# Designing a nanobody against KhpA

The binding site on the bacterial RNA-binding protein KhpA poses a mixed chemical problem. Its helices expose nonpolar side chains next to charged residues and glycine-containing loops. A binder has to cover the oily surface while compensating any polar groups it takes away from water.

Target sequence: MENLESLLNYIIKELVETKDKVNVTYEVLDSNVTFKVSVAKGEMGKIIGKNGLTANAIRGVMQAAGVKDKLNVNVEFLD

Starting nanobody: EVQLVESGGGLVKPGGSLRLSCAASGFTISGNFLFWFRQAPGKEREFVSAILGPDIIVYADSVKGRFTISRDNAKNSLYLQMNSLRAEDTAVYYCVTILRRPDENDVYWGQGTLVTVSS

Backbone model:
Amino acid sequence: MENLESLLNYIIKELVETKDKVNVTYEVLDSNVTFKVSVAKGEMGKIIGKNGLTANAIRGVMQAAGVKDKLNVNVEFLD
Amino acid sequence: EVQLVESGGGLVKPGGSLRLSCAASGFTISGNFLFWFRQAPGKEREFVSAILGPDIIVYADSVKGRFTISRDNAKNSLYLQMNSLRAEDTAVYYCVTILRRPDENDVYWGQGTLVTVSS
Repeated sequence: MENLESLLNYIIKELVETKDKVNVTYEVLDSNVTFKVSVAKGEMGKIIGKNGLTANAIRGVMQAAGVKDKLNVNVEFLD
Repeated sequence: EVQLVESGGGLVKPGGSLRLSCAASGFTISGNFLFWFRQAPGKEREFVSAILGPDIIVYADSVKGRFTISRDNAKNSLYLQMNSLRAEDTAVYYCVTILRRPDENDVYWGQGTLVTVSS
């Protein structure tokens, strides 16, 4: 869990300008993990990207990283 | 001008191999997130693989063990070695990068290269 949280934090912080406003939390239910991401006001567009393409890339990476730990990983981006 | 140009796609039989190339210009691939995505007919684009840092490489579960992502910083190019190809690997493959900008990060996509896996 901690390794996945650290990875997601790294990715989000590389994409935004206001790094100290990045907040990543998670909820676990059985083998399902949902990460919840918030960023500085006005910066969520940097995470979602045009047509959601950046967000889909982030989800793909996190899902793939979670397979090693036998986890189903979801990522929610909070406005 | 930022450009990503994919090549190496084609028709191959199941069990075969292909190597895709992505030539980058207008930026240095070192230090940037690099991705391969693909889009099968009638489906949404899906994640294939990424290089996120010097030792951070990620693969989609469906390609792990068969595909290898790599880069050549001297040639400013990204590669995808695809082995043990299956019919479900048929798709247009896209090279993608995310460039950080002061106002908004830019995502650049190549034009795509078609891979067809068929008997």

All structures and binding effects described here are computed, and none is measured. Numbering is sequential along each chain, without an antibody scheme.

At the start, the binder's three variable loops (CDR1 to CDR3) and several framework residues meet the target. Each round edits the parent, meaning the best design so far. Residues belong to the binder unless marked as the target's.

## Round 1

Problem: What do R100K/D106N do in CDR3?

Solution: They give a large predicted gain and are carried forward. R100 forms a salt bridge with target E14 and a hydrogen bond to its backbone. Lysine keeps the bridge and trades the bond for packing. Position 106 loses a negative charge but has no steady contact in either form. These contacts do not explain so large a gain, and neither edit can be credited alone.

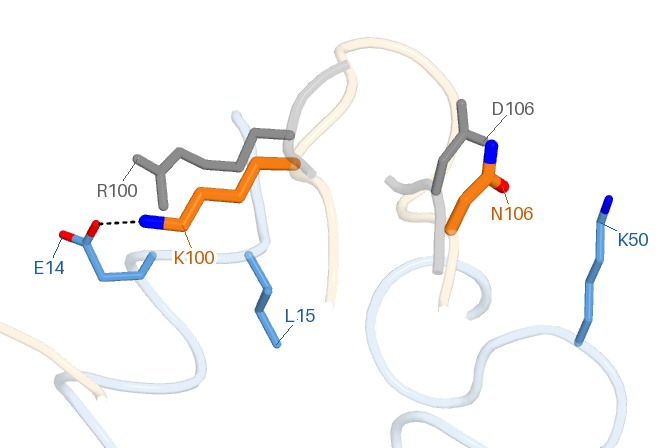
R100K/D106N near target E14, L15 and K50, with old side chains gray, new ones orange and target residues blue. Throughout, dashed lines are the polar contacts of just the one model drawn; the text counts only contacts that most of the models share.

## Round 2

Problem: How does L52Y in CDR2 fare with N105S in CDR3?

Solution: The predicted loss is large, so the parent stays. L52 lies against target I11 and V61 and makes a backbone hydrogen bond to target Y10, while N105 bonds to the backbone of target L15 and K46. The variant cannot be placed reliably. Tyrosine may be too bulky, or serine too short.

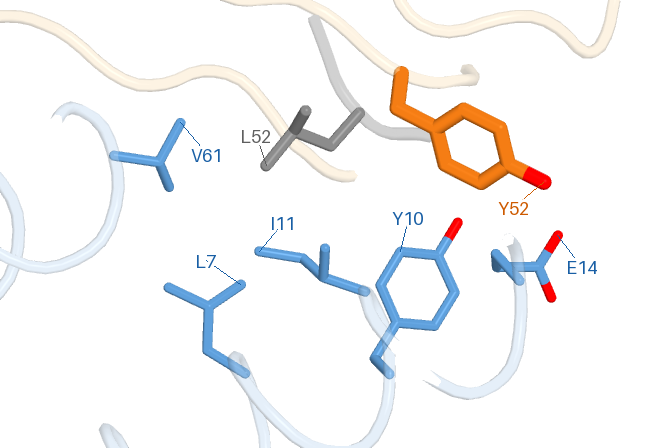
L52Y laid onto the parent's pose, near target Y10, I11 and V61.

## Round 3

Problem: What follows from I56M/V58L, two nonpolar swaps in CDR2?

Solution: A large predicted loss follows. Position 56 still rests on target Y10, but position 58 moves from target V61 to target L7. Elsewhere, F35, L52 and P102 lose contacts with target A57, V61 and K46, respectively. The new shapes may shift the whole fit.

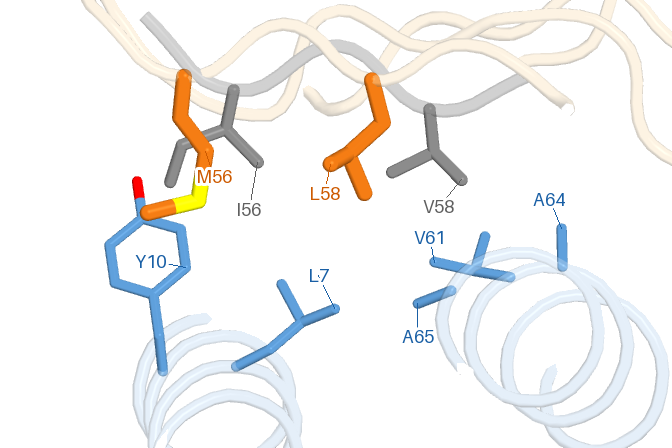
I56M/V58L beside target L7, Y10 and V61.

## Round 4

Problem: What happens with Y59G in CDR2 and R101Q in CDR3?

Solution: Predicted binding is about level, and the parent is kept. Position 59 only grazes target A64, with or without its ring. Position 101 loses a faint contact with target K46, and N105 stops packing against target L15. Neither replaced side chain seems essential.

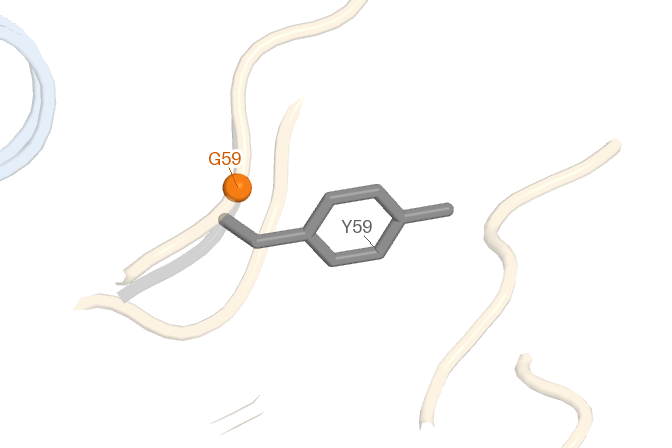
Y59G, with no target residue close enough to draw.

## Round 5

Problem: How does enlarging a CDR1 ring with F33W affect the design?

Solution: It causes a large predicted loss. F33 nestles among target Y10, I11, E14 and L15, whereas tryptophan yields no trustworthy bound structure. Its double ring probably exceeds the available space.

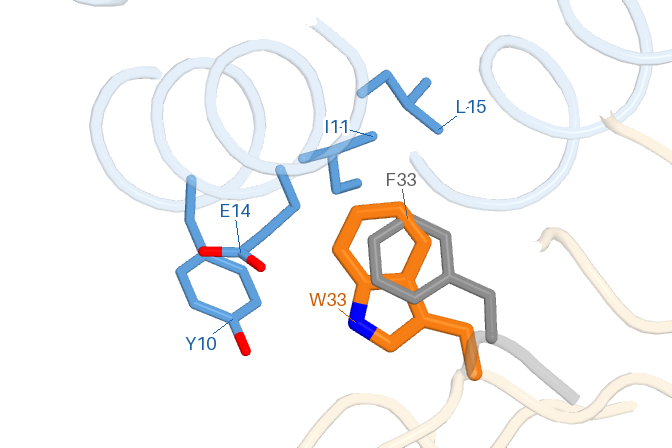
F33W among target Y10, I11, E14 and L15.

## Round 6

Problem: What comes of adding rings to CDR2 and CDR3 with G53Y/N105F?

Solution: The result is a large predicted loss, with the binder's placement uncertain. In the parent, G53 just brushes target Y10, and N105 hydrogen-bonds to the target backbone. Phenylalanine's side chain cannot make such bonds, and tyrosine may crowd CDR2. Either could be responsible.

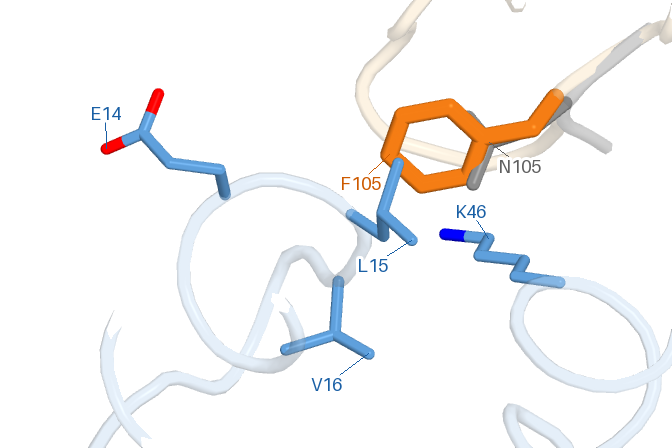
N105F laid onto the parent's pose, near target L15, V16 and K46.

## Round 7

Problem: What does the framework edit F35W do?

Solution: It makes no clear predicted difference and is not kept. Tryptophan retains the packing against target A57, bonds to that residue's backbone and reaches target V61. I56, I98 and K100 also add contacts. However, L52 loses its bond to target Y10 and its packing on target V61, and K100 its packing on target E14. The changes plausibly cancel.

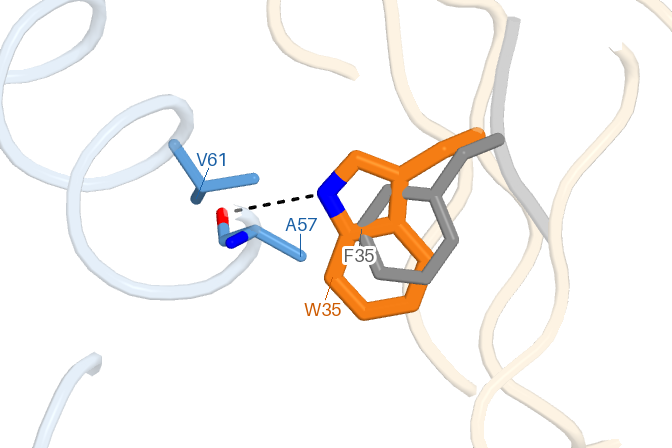
F35W beside target A57 and V61.

## Round 8

Problem: How do F33D/L52V, in CDR1 and CDR2, compare with the parent?

Solution: They bring a large predicted loss, and no dependable complex emerges. Both original side chains touch target I11 in a largely nonpolar patch. Burying aspartate's charge there should be costly, and valine has less reach than leucine, but this pair does not separate the effects.

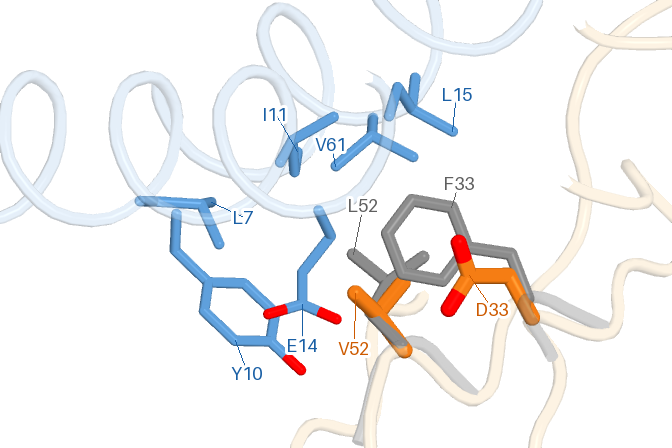
F33D/L52V laid onto the parent's pose, near target Y10, I11, L15 and V61.

## Round 9

Problem: What does L52V do alone in CDR2?

Solution: Predicted binding is essentially unchanged, and the parent remains. Valine gives up packing against target I11 and V61 but keeps the backbone hydrogen bond to target Y10. This tolerance points to F33D as the main cause of the previous loss.

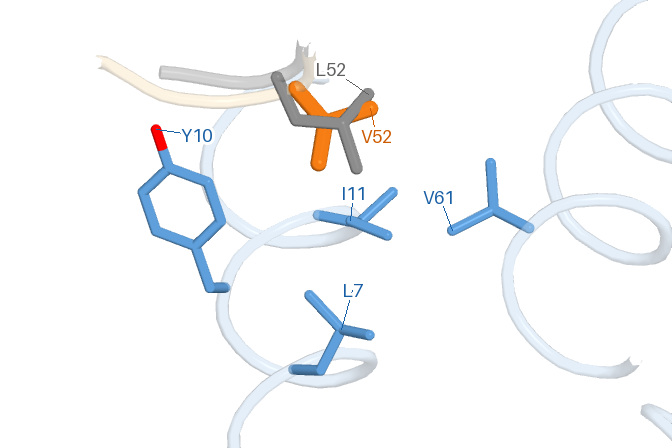
L52V near target L7, Y10, I11 and V61.

## Round 10

Problem: What is the effect of P54E in CDR2 with R101G in CDR3?

Solution: The pair gives a predicted loss. Glutamate skims target Y10 where proline has no steady contact, and position 101 stays marginal at target K46. L52 loses its bond to target Y10 and its packing on target V61, while K100 comes near the like-charged target K19. The cost may therefore be indirect.

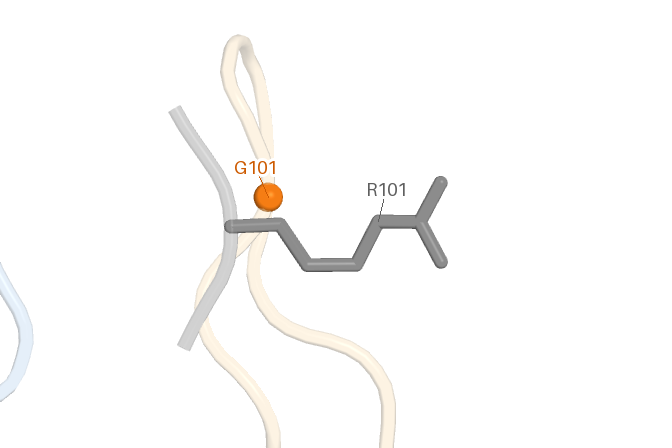
R101G, with no target residue near enough to show.

## Round 11

Problem: How does V58D in CDR2 fare alongside the CDR3 reversion K100R?

Solution: A large predicted loss results, without a reliable binding geometry. V58 covers the nonpolar target V61, a poor partner for aspartate. K100 pairs with target E14, as arginine does in the starting design. That makes V58D the likelier cause, though undoing part of round 1 may contribute.

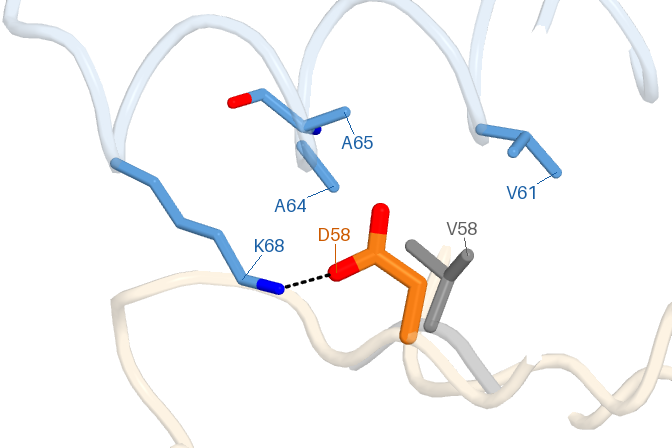
V58D facing target V61, A64, A65 and K68.

## Round 12

Problem: What do R101G/E104Y do in CDR3?

Solution: They produce a predicted loss. E104 lightly touches target K46 and K50, whereas tyrosine settles on target G49. Position 101 loses its faint contact with target K46. K100 gains a bond to the backbone of target E14 but loses its salt bridge and packing there, and approaches target K19. Poorer charge pairing may explain the loss. Round 10 shares both R101G and this approach, although neither round isolates the glycine.

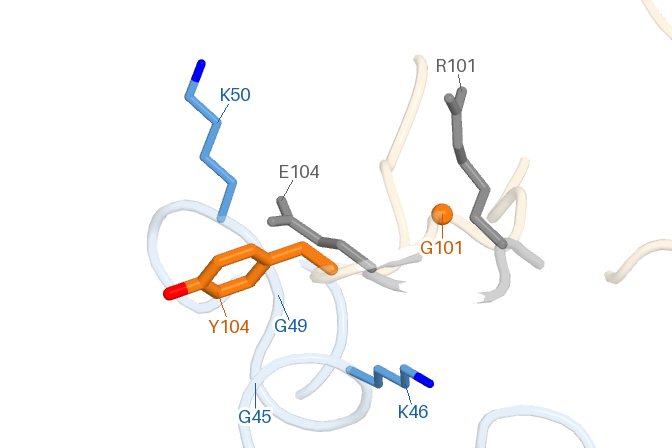
R101G/E104Y near target G45, K46, G49 and K50.

## Round 13

Problem: How does the single CDR3 edit N105W turn out?

Solution: The predicted loss is large. Asparagine packs against target L15 and bonds to the backbone of target L15 and K46, while the tryptophan variant has no convincing placement. In this parent, the spot appears to suit a compact amide.

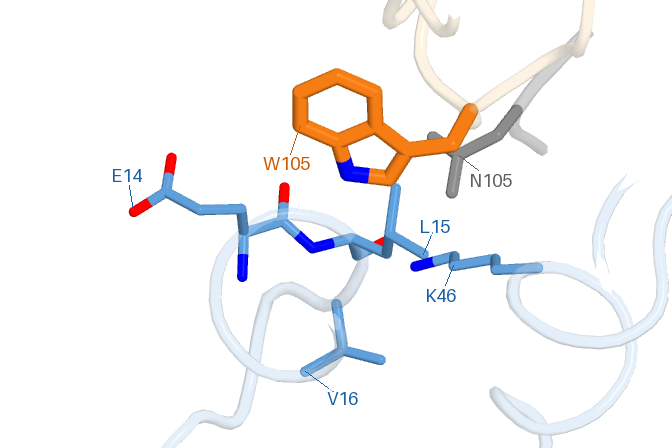
N105W near target E14, L15, V16 and K46.

## Round 14

Problem: What happens when F33V shrinks a CDR1 side chain?

Solution: It leads to a large predicted loss and an unresolved binding mode. Valine probably cannot span target Y10, I11, E14 and L15 as phenylalanine does. Together with F33W and F33D, this suggests a need for both nonpolar character and a particular size.

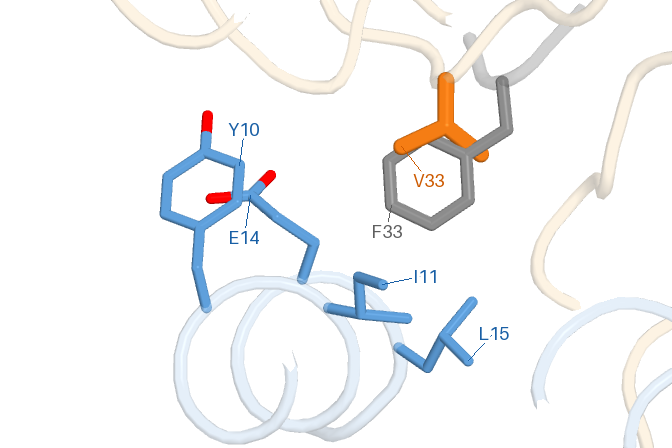
F33V among target Y10, I11, E14 and L15.

## Round 15

Problem: What comes of L52E in CDR2 with N105Y in CDR3?

Solution: The variant shows a large predicted loss and cannot be positioned with confidence. Glutamate would put charge where leucine meets target I11 and V61, and tyrosine replaces the amide beside the backbone of target L15 and K46. Both are plausible mismatches.

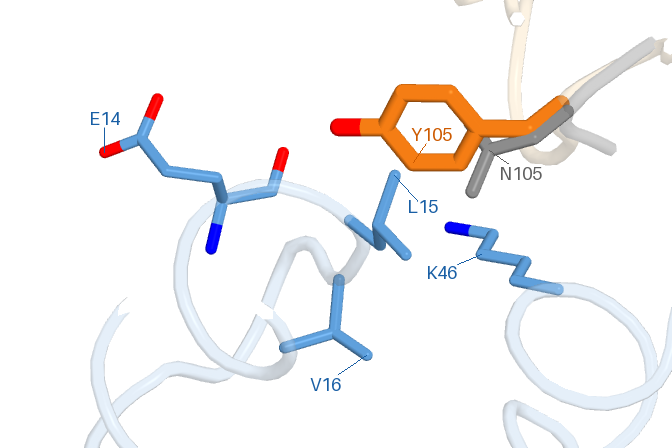
N105Y laid onto the parent's pose, near target L15, V16 and K46.

## Round 16

Problem: How do Y59I in CDR2 and E104F in CDR3 fare?

Solution: They deliver a predicted gain and enter the parent. Position 59 remains at the fringe of target A64. Phenylalanine replaces glutamate's glancing contacts with packing against target G45 and K46, where a ring can lie on exposed backbone and lysine's carbon chain. P102 gains packing on target V16 and E17, while N105 lets go of target L15. The contacts suggest a better-seated CDR3, but neither edit is tested alone.

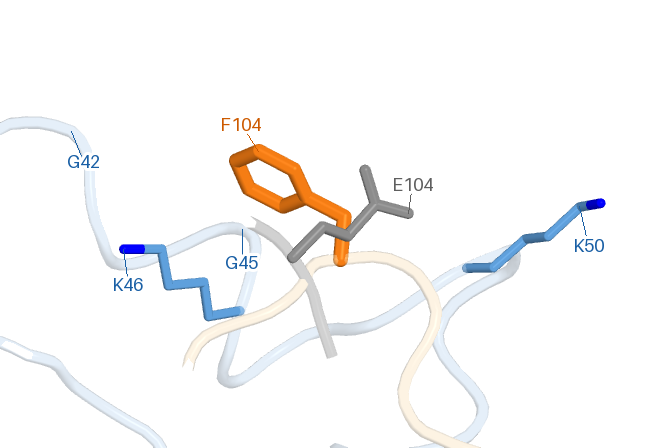
E104F beside target G42, G45, K46 and K50.

## Round 17

Problem: What does the nonpolar-to-polar edit V107N do in CDR3?

Solution: It gives a large predicted gain and is carried forward. Like valine, asparagine rests against target L53, but it adds hydrogen bonds to target T54 and the backbone of target K50. The amide probably helps by satisfying nearby polar groups without sacrificing packing.

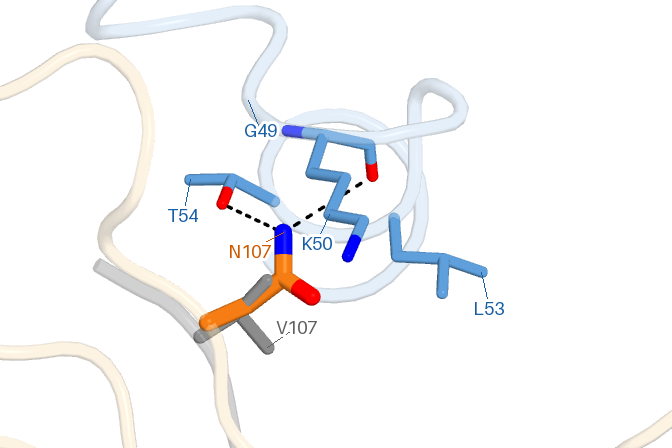
V107N beside target G49, K50, L53 and T54.

## Round 18

Problem: What follows from R101K/D103Q in CDR3?

Solution: Predicted binding holds about steady, so the parent stays. Position 101 still grazes target E14 and L15, and position 103 adds a faint touch of target L15 to that of target K46. F104 loses a backbone-to-backbone hydrogen bond with target K50 at no evident cost. Both edited positions seem peripheral.

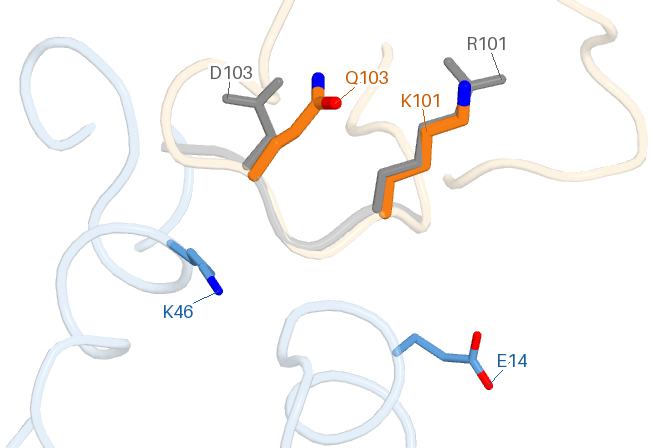
R101K/D103Q near target E14 and K46.

## The resulting design

The best design carries Y59I/R100K/E104F/D106N/V107N. It shows a large predicted gain over the start and has a confidently modelled interface.

Final sequence: EVQLVESGGGLVKPGGSLRLSCAASGFTISGNFLFWFRQAPGKEREFVSAILGPDIIVIADSVKGRFTISRDNAKNSLYLQMNSLRAEDTAVYYCVTILKRPDFNNNYWGQGTLVTVSS

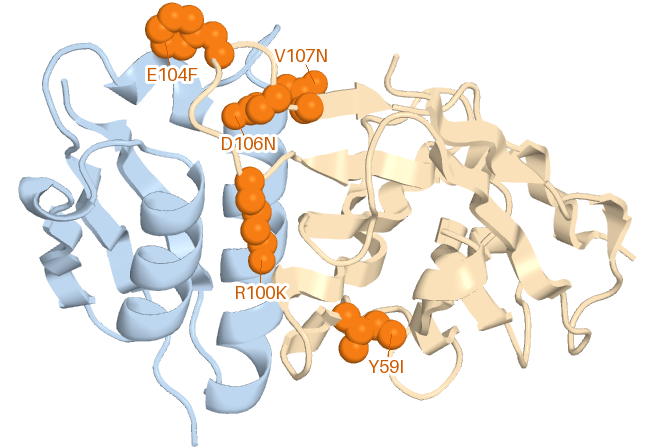
The final complex, with the target pale blue, the binder pale orange and side chains that differ from the start as orange spheres.

## What KhpA wants from a binder

The predictions favor a closely fitted nonpolar core. Phenylalanine at 33 covers target Y10, I11, E14 and L15, while L52 and V58 meet target V61, with valine tolerated at 52. Framework aromatics F35, F37, F47 and W109 cover the helix from target L53 to A64.

In CDR3, they favor a combination of K100 beside target E14, F104 against target G45 and K46, and small amides that bond to the target backbone. N107 has the clearest support, and in the final model N106 also bonds to target T54 and the backbone of target K46.

The predictions argue against resizing 33, lengthening 56 and 58 together, or placing acids at 33, 52 or 58, although the acids are tested only in pairs of edits. Glycine at 101 is also suspect. Finally, they favor keeping N105: every variant replacing it shows a large predicted loss, even though it has no steady target contact in the final model.